# Side-chain recognition between a nanobody and a sulfite reductase

The starting design was a 125-residue nanobody (VHH) directed at a sulfite reductase from Paracoccaceae. The target sequence may represent only one domain of the enzyme.

Target sequence: MARAFQPKVLTANHLRSGAVVWRTVDGRWSADPREAELLTDEADAEVLLLKAQGEALEVIGPYLAEARPGLQGPELVHIRERLRATGPSAGLRVTQLEAL

Starting design: QVQLQESGGGLVQAGGSLRLSCAASGHTDSLRAVGWFRQAPGKEREFVGAIFLISGRASYADSVKDRFTISRDNAKNTVYLEMNNLKPEDTAVYYCAAIPYVTRHLHREEVYDYWGQGTQVTVSS

A model of the two together, with the target as the first chain:
Amino acid sequence: MARAFQPKVLTANHLRSGAVVWRTVDGRWSADPREAELLTDEADAEVLLLKAQGEALEVIGPYLAEARPGLQGPELVHIRERLRATGPSAGLRVTQLEAL
Amino acid sequence: QVQLQESGGGLVQAGGSLRLSCAASGHTDSLRAVGWFRQAPGKEREFVGAIFLISGRASYADSVKDRFTISRDNAKNTVYLEMNNLKPEDTAVYYCAAIPYVTRHLHREEVYDYWGQGTQVTVSS
């Protein structure tokens, strides 16, 4: 039996705004999920997650979420992640500026 | 689902310029990147350059990066390859290819889902 790495996106919340953000190929955090890198190589994903965990002055809670290609950017496989990507914390919110 | 059509190929003298177009049709809203590849007779297909459609960032193979420019017009679902200071070694069939996600591996032809039929570019000495 073999286990295949499932594609992922690297996501977090922006420290100051609380916005849902996505890791881009060029190392930025974007609020536009269409810029999110779809990670298909497990080693790349592990390295990028470790790097993101070291960016606590910019983002909080970085993690890998299972995804596949989709019309509005990567399609999150799990419903909870889809709700996060389209919910109140997507984009800039004033109340999120006070979170650490 | 997505069809790609290259155009703008032809015969040009060395030192000249040519602009190729890659027009996309079908389910184009999902596309995220377009790459250009070329294949000279008897050689393997090689990467020329690529563009991320949302950001507009482009990258190029070392052999062309000071002479070629990739741009896009998302309203027309078209990507352009502007080729300047053409050399006889640029003679090839040029292909555009597209992918519905963002990856750092755009130089790898195997990541692309959609391919055009190619357009011939011939650079005479």

Every structure and outcome described here was predicted by computation, and none was measured. Residues are numbered sequentially along each chain, without an antibody numbering scheme.

All three of the nanobody's complementarity-determining regions (CDRs) met the target. In CDR1, S30 lay against target L71, while R32 packed against target R34 and hydrogen-bonded to the backbone of target L71. In CDR2, F52 rested on target V25, I54 rested on target R34 and E35, and R57 formed a salt bridge with target D26.

In CDR3, Y101 covered target L38 and P69. Its neighbor V102 sat against target V25, A36 and E37 and made a backbone-to-backbone hydrogen bond with target L38. Further along the loop, R104 formed a salt bridge with target E37, and H105 hydrogen-bonded to target D44.

Each trial edited the current lead, meaning the best design up to that point, and was compared with it.

## Trial 1: V to T at position 102

When V to T at position 102 was modeled, the complex with the target was greatly destabilized. Valine in CDR3 had fitted against target V25, A36 and E37, whereas the threonine variant had no reliable placement on the target.

Threonine keeps valine's branched shape but exchanges a methyl group for a hydroxyl. That hydroxyl may have been shielded from water without reaching a partner, although there were no dependable contacts with which to check this. The starting design remained the current lead.

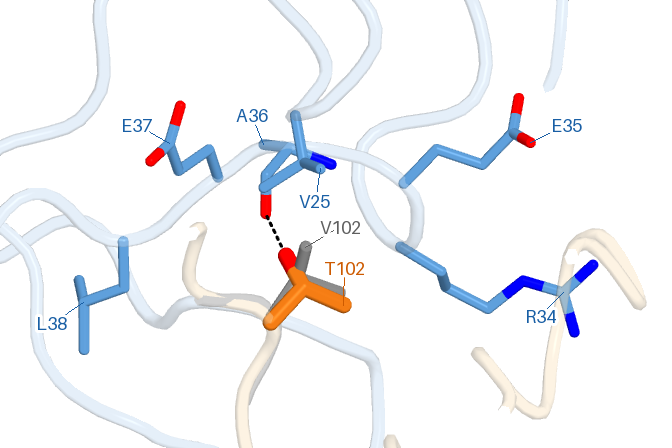
V to T at binder position 102 beside target V25 and R34 through L38, with the old side chain in gray, the new one in orange and target residues in blue. In every panel, a dashed line is a polar contact in that particular model; the description keeps to bonds found in a majority of the models.

## Trial 2: R to S at position 32

The predicted verdict on R to S at position 32 was sharply reduced binding. The CDR1 arginine had spanned two target loop and helix segments, lying against R34 and hydrogen-bonding to the backbone of L71. With serine, the binder's position became uncertain.

Serine is probably too short to bridge these sites. Arginine can pack along its length while donating hydrogen bonds from its tip, and it was retained.

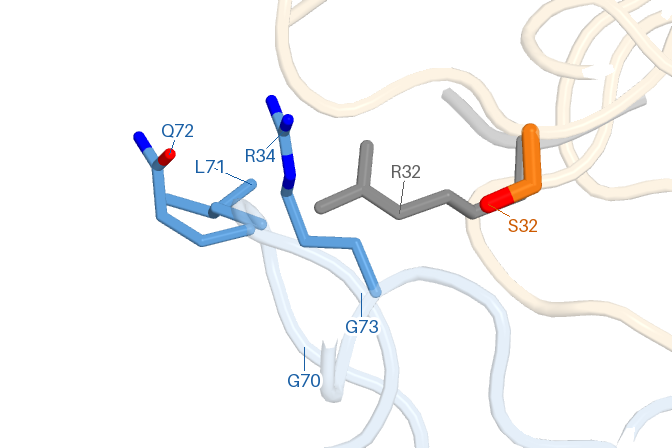
R to S at binder position 32, with target R34 and G70 through G73.

## Trial 3: V to N at position 102

For V to N at position 102, predicted binding showed a clear gain over the current lead. Asparagine gave up valine's packing against target V25 and E37, but kept the contact with target A36 and the backbone bond to target L38. It added hydrogen bonds to the backbone of target R34, E35 and A36.

The site evidently offered main-chain polar groups that valine could not satisfy. Since threonine had fared poorly, polarity alone seemed insufficient, and the reach and geometry of the amide probably mattered. This variant became the current lead.

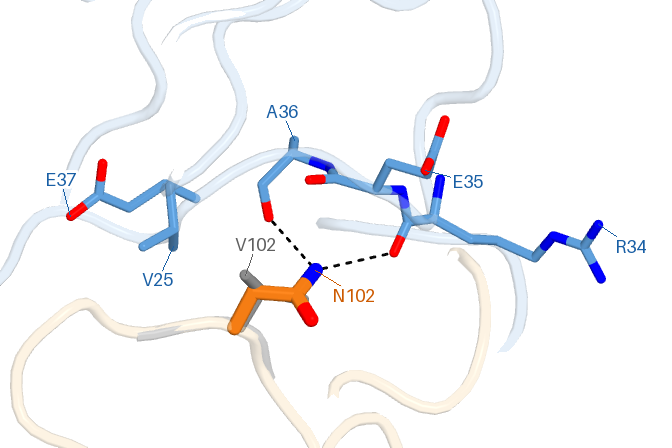
V to N at binder position 102, with target V25 and R34 through E37.

## Trial 4: T to V at position 103

When T to V at position 103 was modeled, the complex was strongly destabilized. Threonine had only grazed target V25 and E37, and valine similarly grazed target V25 and L38.

The larger changes lay further along CDR3. Binder R104 gained a hydrogen bond to the backbone of target V25 and packed against target E37, while binder H105 lost its bond to target D44. The threonine hydroxyl may therefore have helped to position the loop, despite making little contact itself. The edit was dropped.

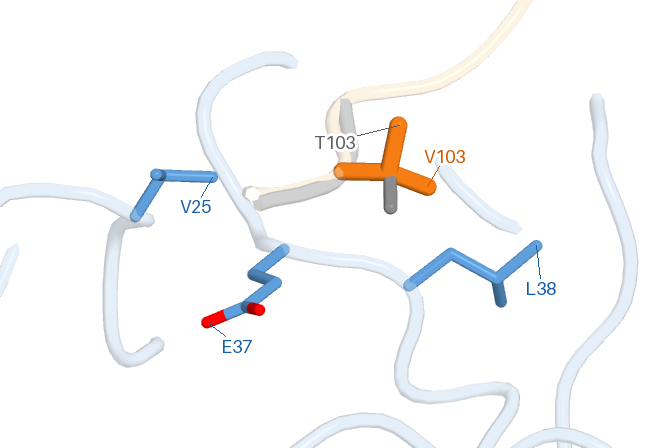
T to V at binder position 103, with target V25, E37 and L38.

## Trial 5: R to S at position 104

The computed verdict on R to S at position 104 was much weaker binding. Arginine in CDR3 had paired with target E37 and packed against target L48, and without it no trustworthy arrangement of the complex emerged.

Serine supplies neither a positive charge nor a long packing surface, so either loss, or both, could have been responsible. The current lead kept R104.

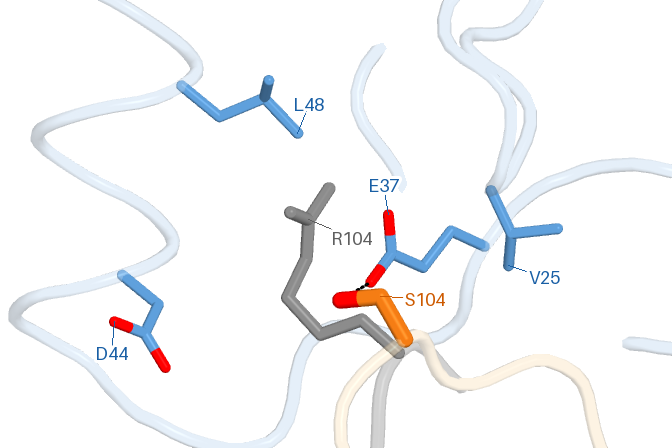
R to S at binder position 104, with target V25, E37, D44 and L48.

## Trial 6: A to I at position 33

The variant with A to I at position 33 was predicted to bind better than the current lead. Neither side chain at this CDR1 position made a persistent contact with the target, and the only change elsewhere was that binder N102 stopped packing against target A36.

The contacts did not explain the gain. The larger side chain may have steadied the nanobody's own loops next to R32, but this is conjecture. I33 was carried forward alongside N102.

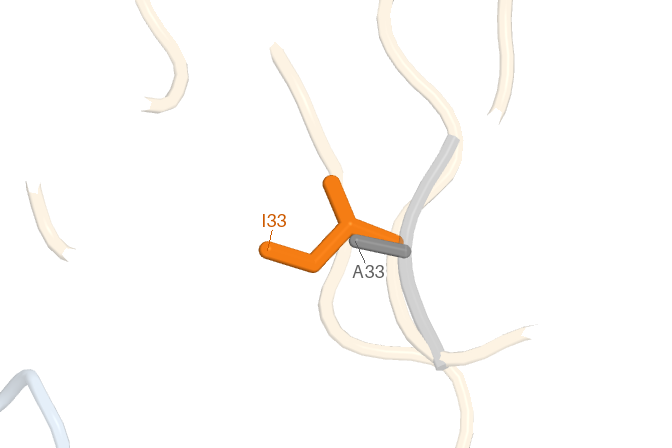
A to I at binder position 33, with no target residue near enough to be drawn.

## Trial 7: R to F at position 104

When R to F at position 104 was modeled, the complex was severely destabilized. Arginine had engaged target E37 through a salt bridge, a backbone hydrogen bond and packing, and had also lain against target L48. Phenylalanine kept none of these and rested on target V25 instead.

Together with the serine result, this suggested that bulk could not replace a long, positively charged side chain facing the glutamate. The edit was not kept.

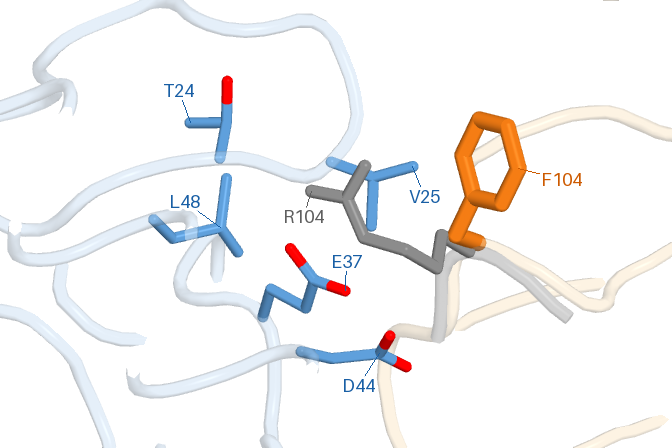
R to F at binder position 104, with target T24, V25, E37, D44 and L48.

## Trial 8: S to G at position 30 and S to T at position 55

The predicted verdict on S to G at position 30, combined with S to T at position 55, was improved binding. In CDR1, glycine brushed target L71 just as serine had in the current lead. In CDR2, serine had made only glancing contact with target R28 and E35, whereas threonine packed against E35.

Threonine's extra methyl group could have improved the fit, and glycine could have allowed CDR1 a more favorable backbone conformation. Because the edits arrived together, neither could be credited individually. Both entered the current lead.

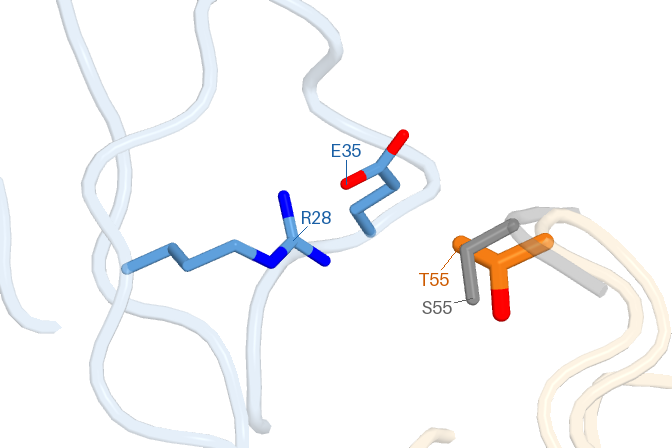
S to T at binder position 55, with target R28 and E35.

## Trial 9: N to S at position 102

For N to S at position 102, the predicted result was a loss in binding relative to the current lead. Serine preserved the backbone-to-backbone bond with target L38, but lost asparagine's hydrogen bonds to the backbone of target R34, E35 and A36.

CDR1 also rearranged its contacts. Binder R32 left target R34 and exchanged its bonds to the backbone of target G70 and L71 for one to Q72, while binder H27 and G30 engaged target L71. These new contacts apparently did not compensate. Like threonine, serine seemed unable to do the work of the longer amide, and N102 stayed.

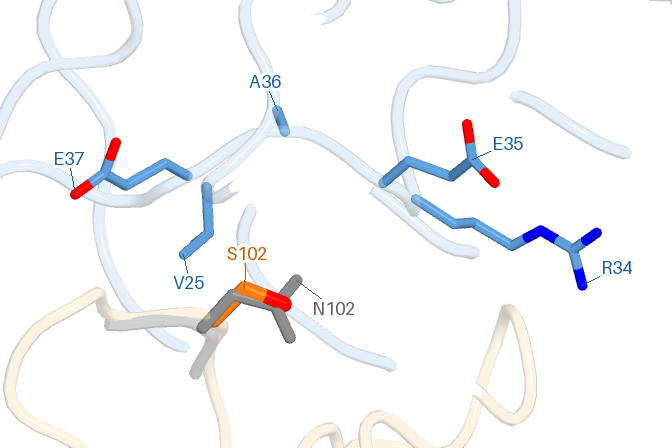
N to S at binder position 102, with target V25 and R34 through E37.

## Trial 10: D to N at position 29

When D to N at position 29 was modeled, the stability of the complex was essentially unaffected. Both side chains sat in CDR1 at the edge of the interface, just skimming target L71.

The edit removed a negative charge while preserving size, which suggested that this charge mattered little. The current lead was unchanged.

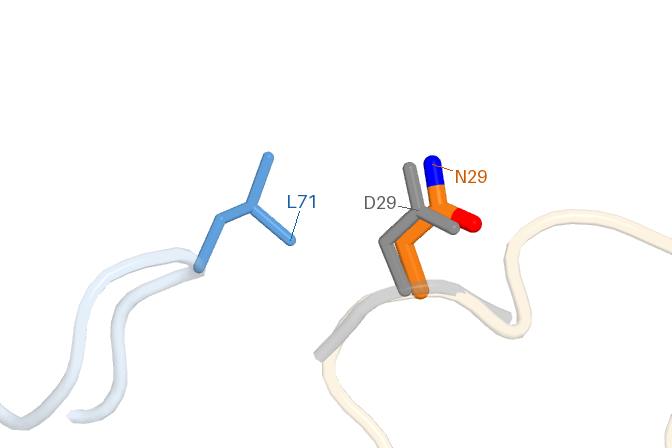
D to N at binder position 29, with target L71.

## Trial 11: T to G at position 55

The computed verdict on T to G at position 55 was practically unchanged binding. Threonine had packed against target E35, while glycine made no lasting contact.

That packing therefore appeared dispensable, which cautions against attributing the gain in trial 8 to it. Glycine offered no advantage either, so T55 remained.

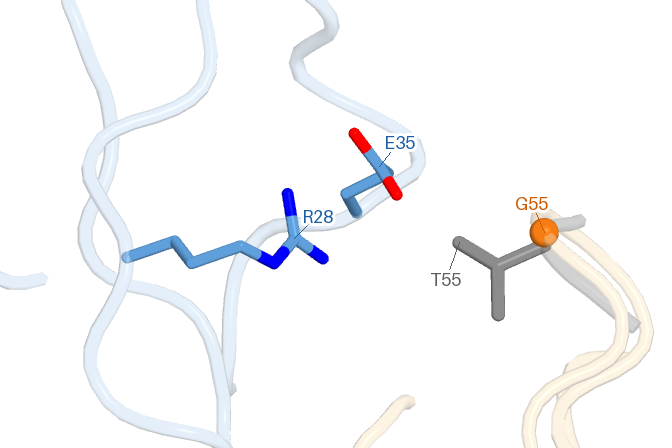
T to G at binder position 55, with target R28 and E35.

## Trial 12: D to G at position 29

With D to G at position 29, predicted binding was on a par with the current lead. Glycine stayed in marginal contact with target L71, as aspartate had.

Removing first the charge and then the whole side chain had made little difference, so recognition probably did not depend on this side chain. D29 was left in place.

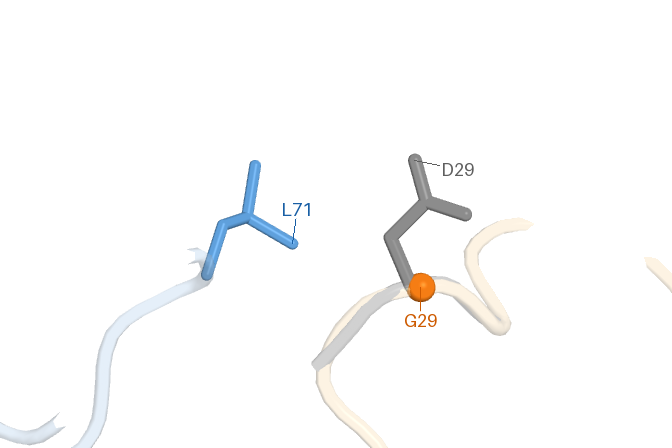
D to G at binder position 29, with target L71.

## Trial 13: R to K at position 57

When R to K at position 57 was modeled, the complex was about as stable as before. Lysine preserved the CDR2 salt bridge with target D26, although it lost arginine's packing on that residue and came close to the like-charged target R28.

The charge pair appeared to tolerate either basic residue. No neutral replacement was tried, so the value of the salt bridge itself remained open. The current lead kept R57.

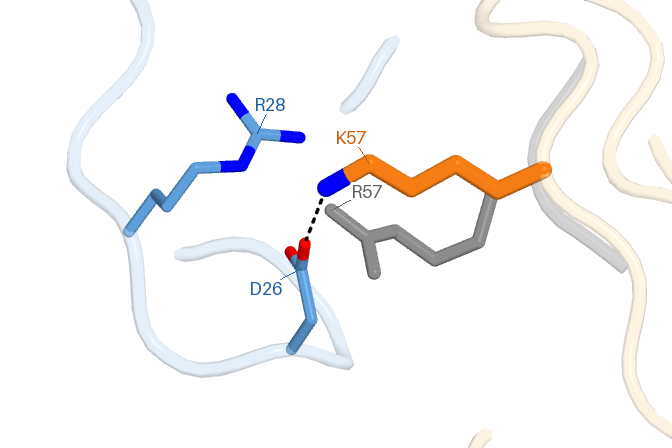
R to K at binder position 57, with target D26 and R28.

## Trial 14: R to F at position 104

The predicted verdict on R to F at position 104, now in a lead carrying G30 and T55, was greatly reduced binding. Arginine had still paired with target E37 and lain against target L48. This time the phenylalanine variant could not be placed with confidence at all.

The agreement with trial 7 strengthened the inference that an uncharged ring is a poor partner for this site. R104 was again retained.

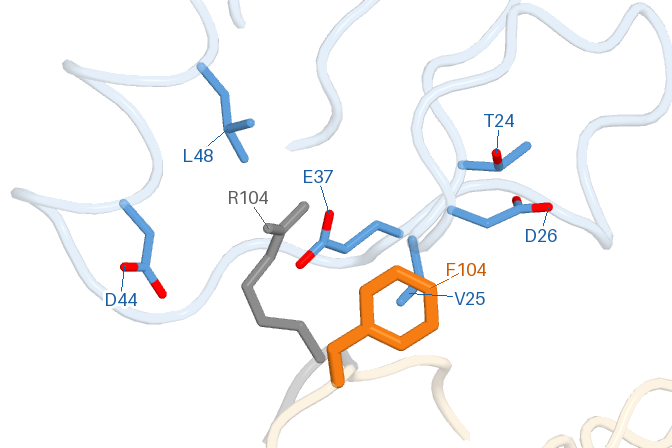
R to F at binder position 104, with the variant laid onto the earlier design's pose beside target T24, V25, D26, E37, D44 and L48.

## Trial 15: I to D at position 54

For I to D at position 54, the computed result was a large loss in binding relative to the current lead. Isoleucine in CDR2 had packed against target R34. Aspartate formed no salt bridge with that arginine and instead lay close to the negatively charged target E35.

Binder T55 and R57 also lost their packing on target E35 and D26, respectively, and binder R32 lost its bond to the backbone of target G70. Charge repulsion and the loss of nonpolar surface probably combined to loosen the interface. The edit was set aside.

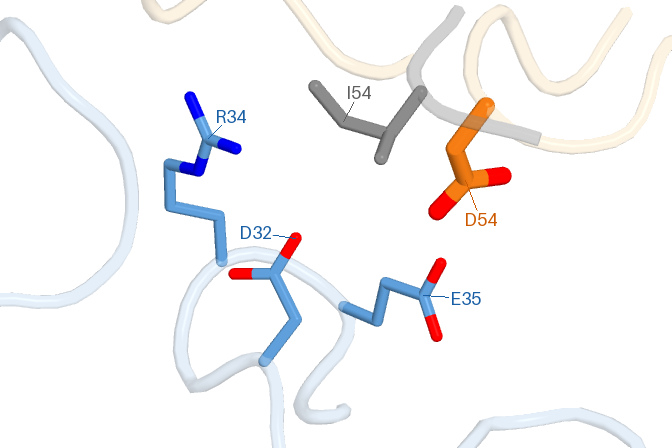
I to D at binder position 54, with target D32, R34 and E35.

## Trial 16: Y to V at position 101

When Y to V at position 101 was modeled, the complex was destabilized. Valine touched the same target residues as tyrosine, L38 and P69, and binder R104 even gained a backbone hydrogen bond to target E37.

The identity of the partners thus did not account for the loss. A broad aromatic ring probably covered the leucine and proline more fully than a small branched side chain could. Y101 was kept.

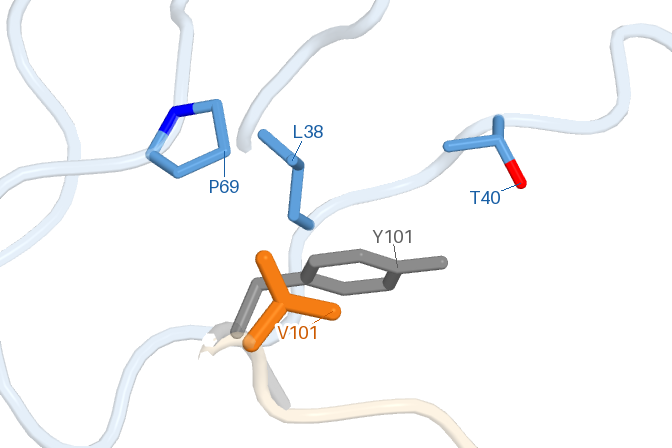
Y to V at binder position 101, with target L38, T40 and P69.

## The final design

The best design was the lead established in trial 8. It carried S to G at position 30, A to I at position 33, S to T at position 55 and V to N at position 102. It was predicted to bind far better than the starting design, and its interface was modeled with confidence.

Final design: QVQLQESGGGLVQAGGSLRLSCAASGHTDGLRIVGWFRQAPGKEREFVGAIFLITGRASYADSVKDRFTISRDNAKNTVYLEMNNLKPEDTAVYYCAAIPYNTRHLHREEVYDYWGQGTQVTVSS

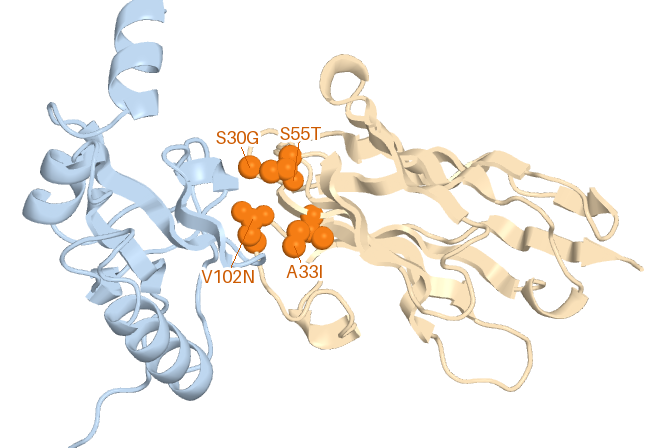
The whole final complex, with the target in pale blue, the binder in pale orange and the side chains that differ from the start as orange spheres.

## What this target wants from a binder

The predictions favor an interface built on CDR3 and supported by the other two loops. At binder position 102 they favor asparagine, whose amide can reach the backbone of target R34 through A36. They favor arginine at 104, facing target E37 and L48, and arginine at 32, linking target R34 with the backbone of G70 and L71. Nonpolar contact is best supplied, among the residues tried, by tyrosine at 101 over target L38 and P69 and by isoleucine at 54 against target R34.

Binder T103 and I33 were also preferred, probably for indirect reasons. Position 57 accepted either arginine or lysine opposite target D26, and positions 29 and 55 tolerated the replacements tried. Binder G30 was tested only as part of a pair, while F52 and H105 contacted target V25 and D44, respectively, but were never varied.

The predictions argue against shortening either anchoring arginine to serine, placing phenylalanine at 104, or substituting a small hydroxyl side chain at 102. They also disfavor valine at 101 or 103, and an acidic residue at 54, where it would face target E35.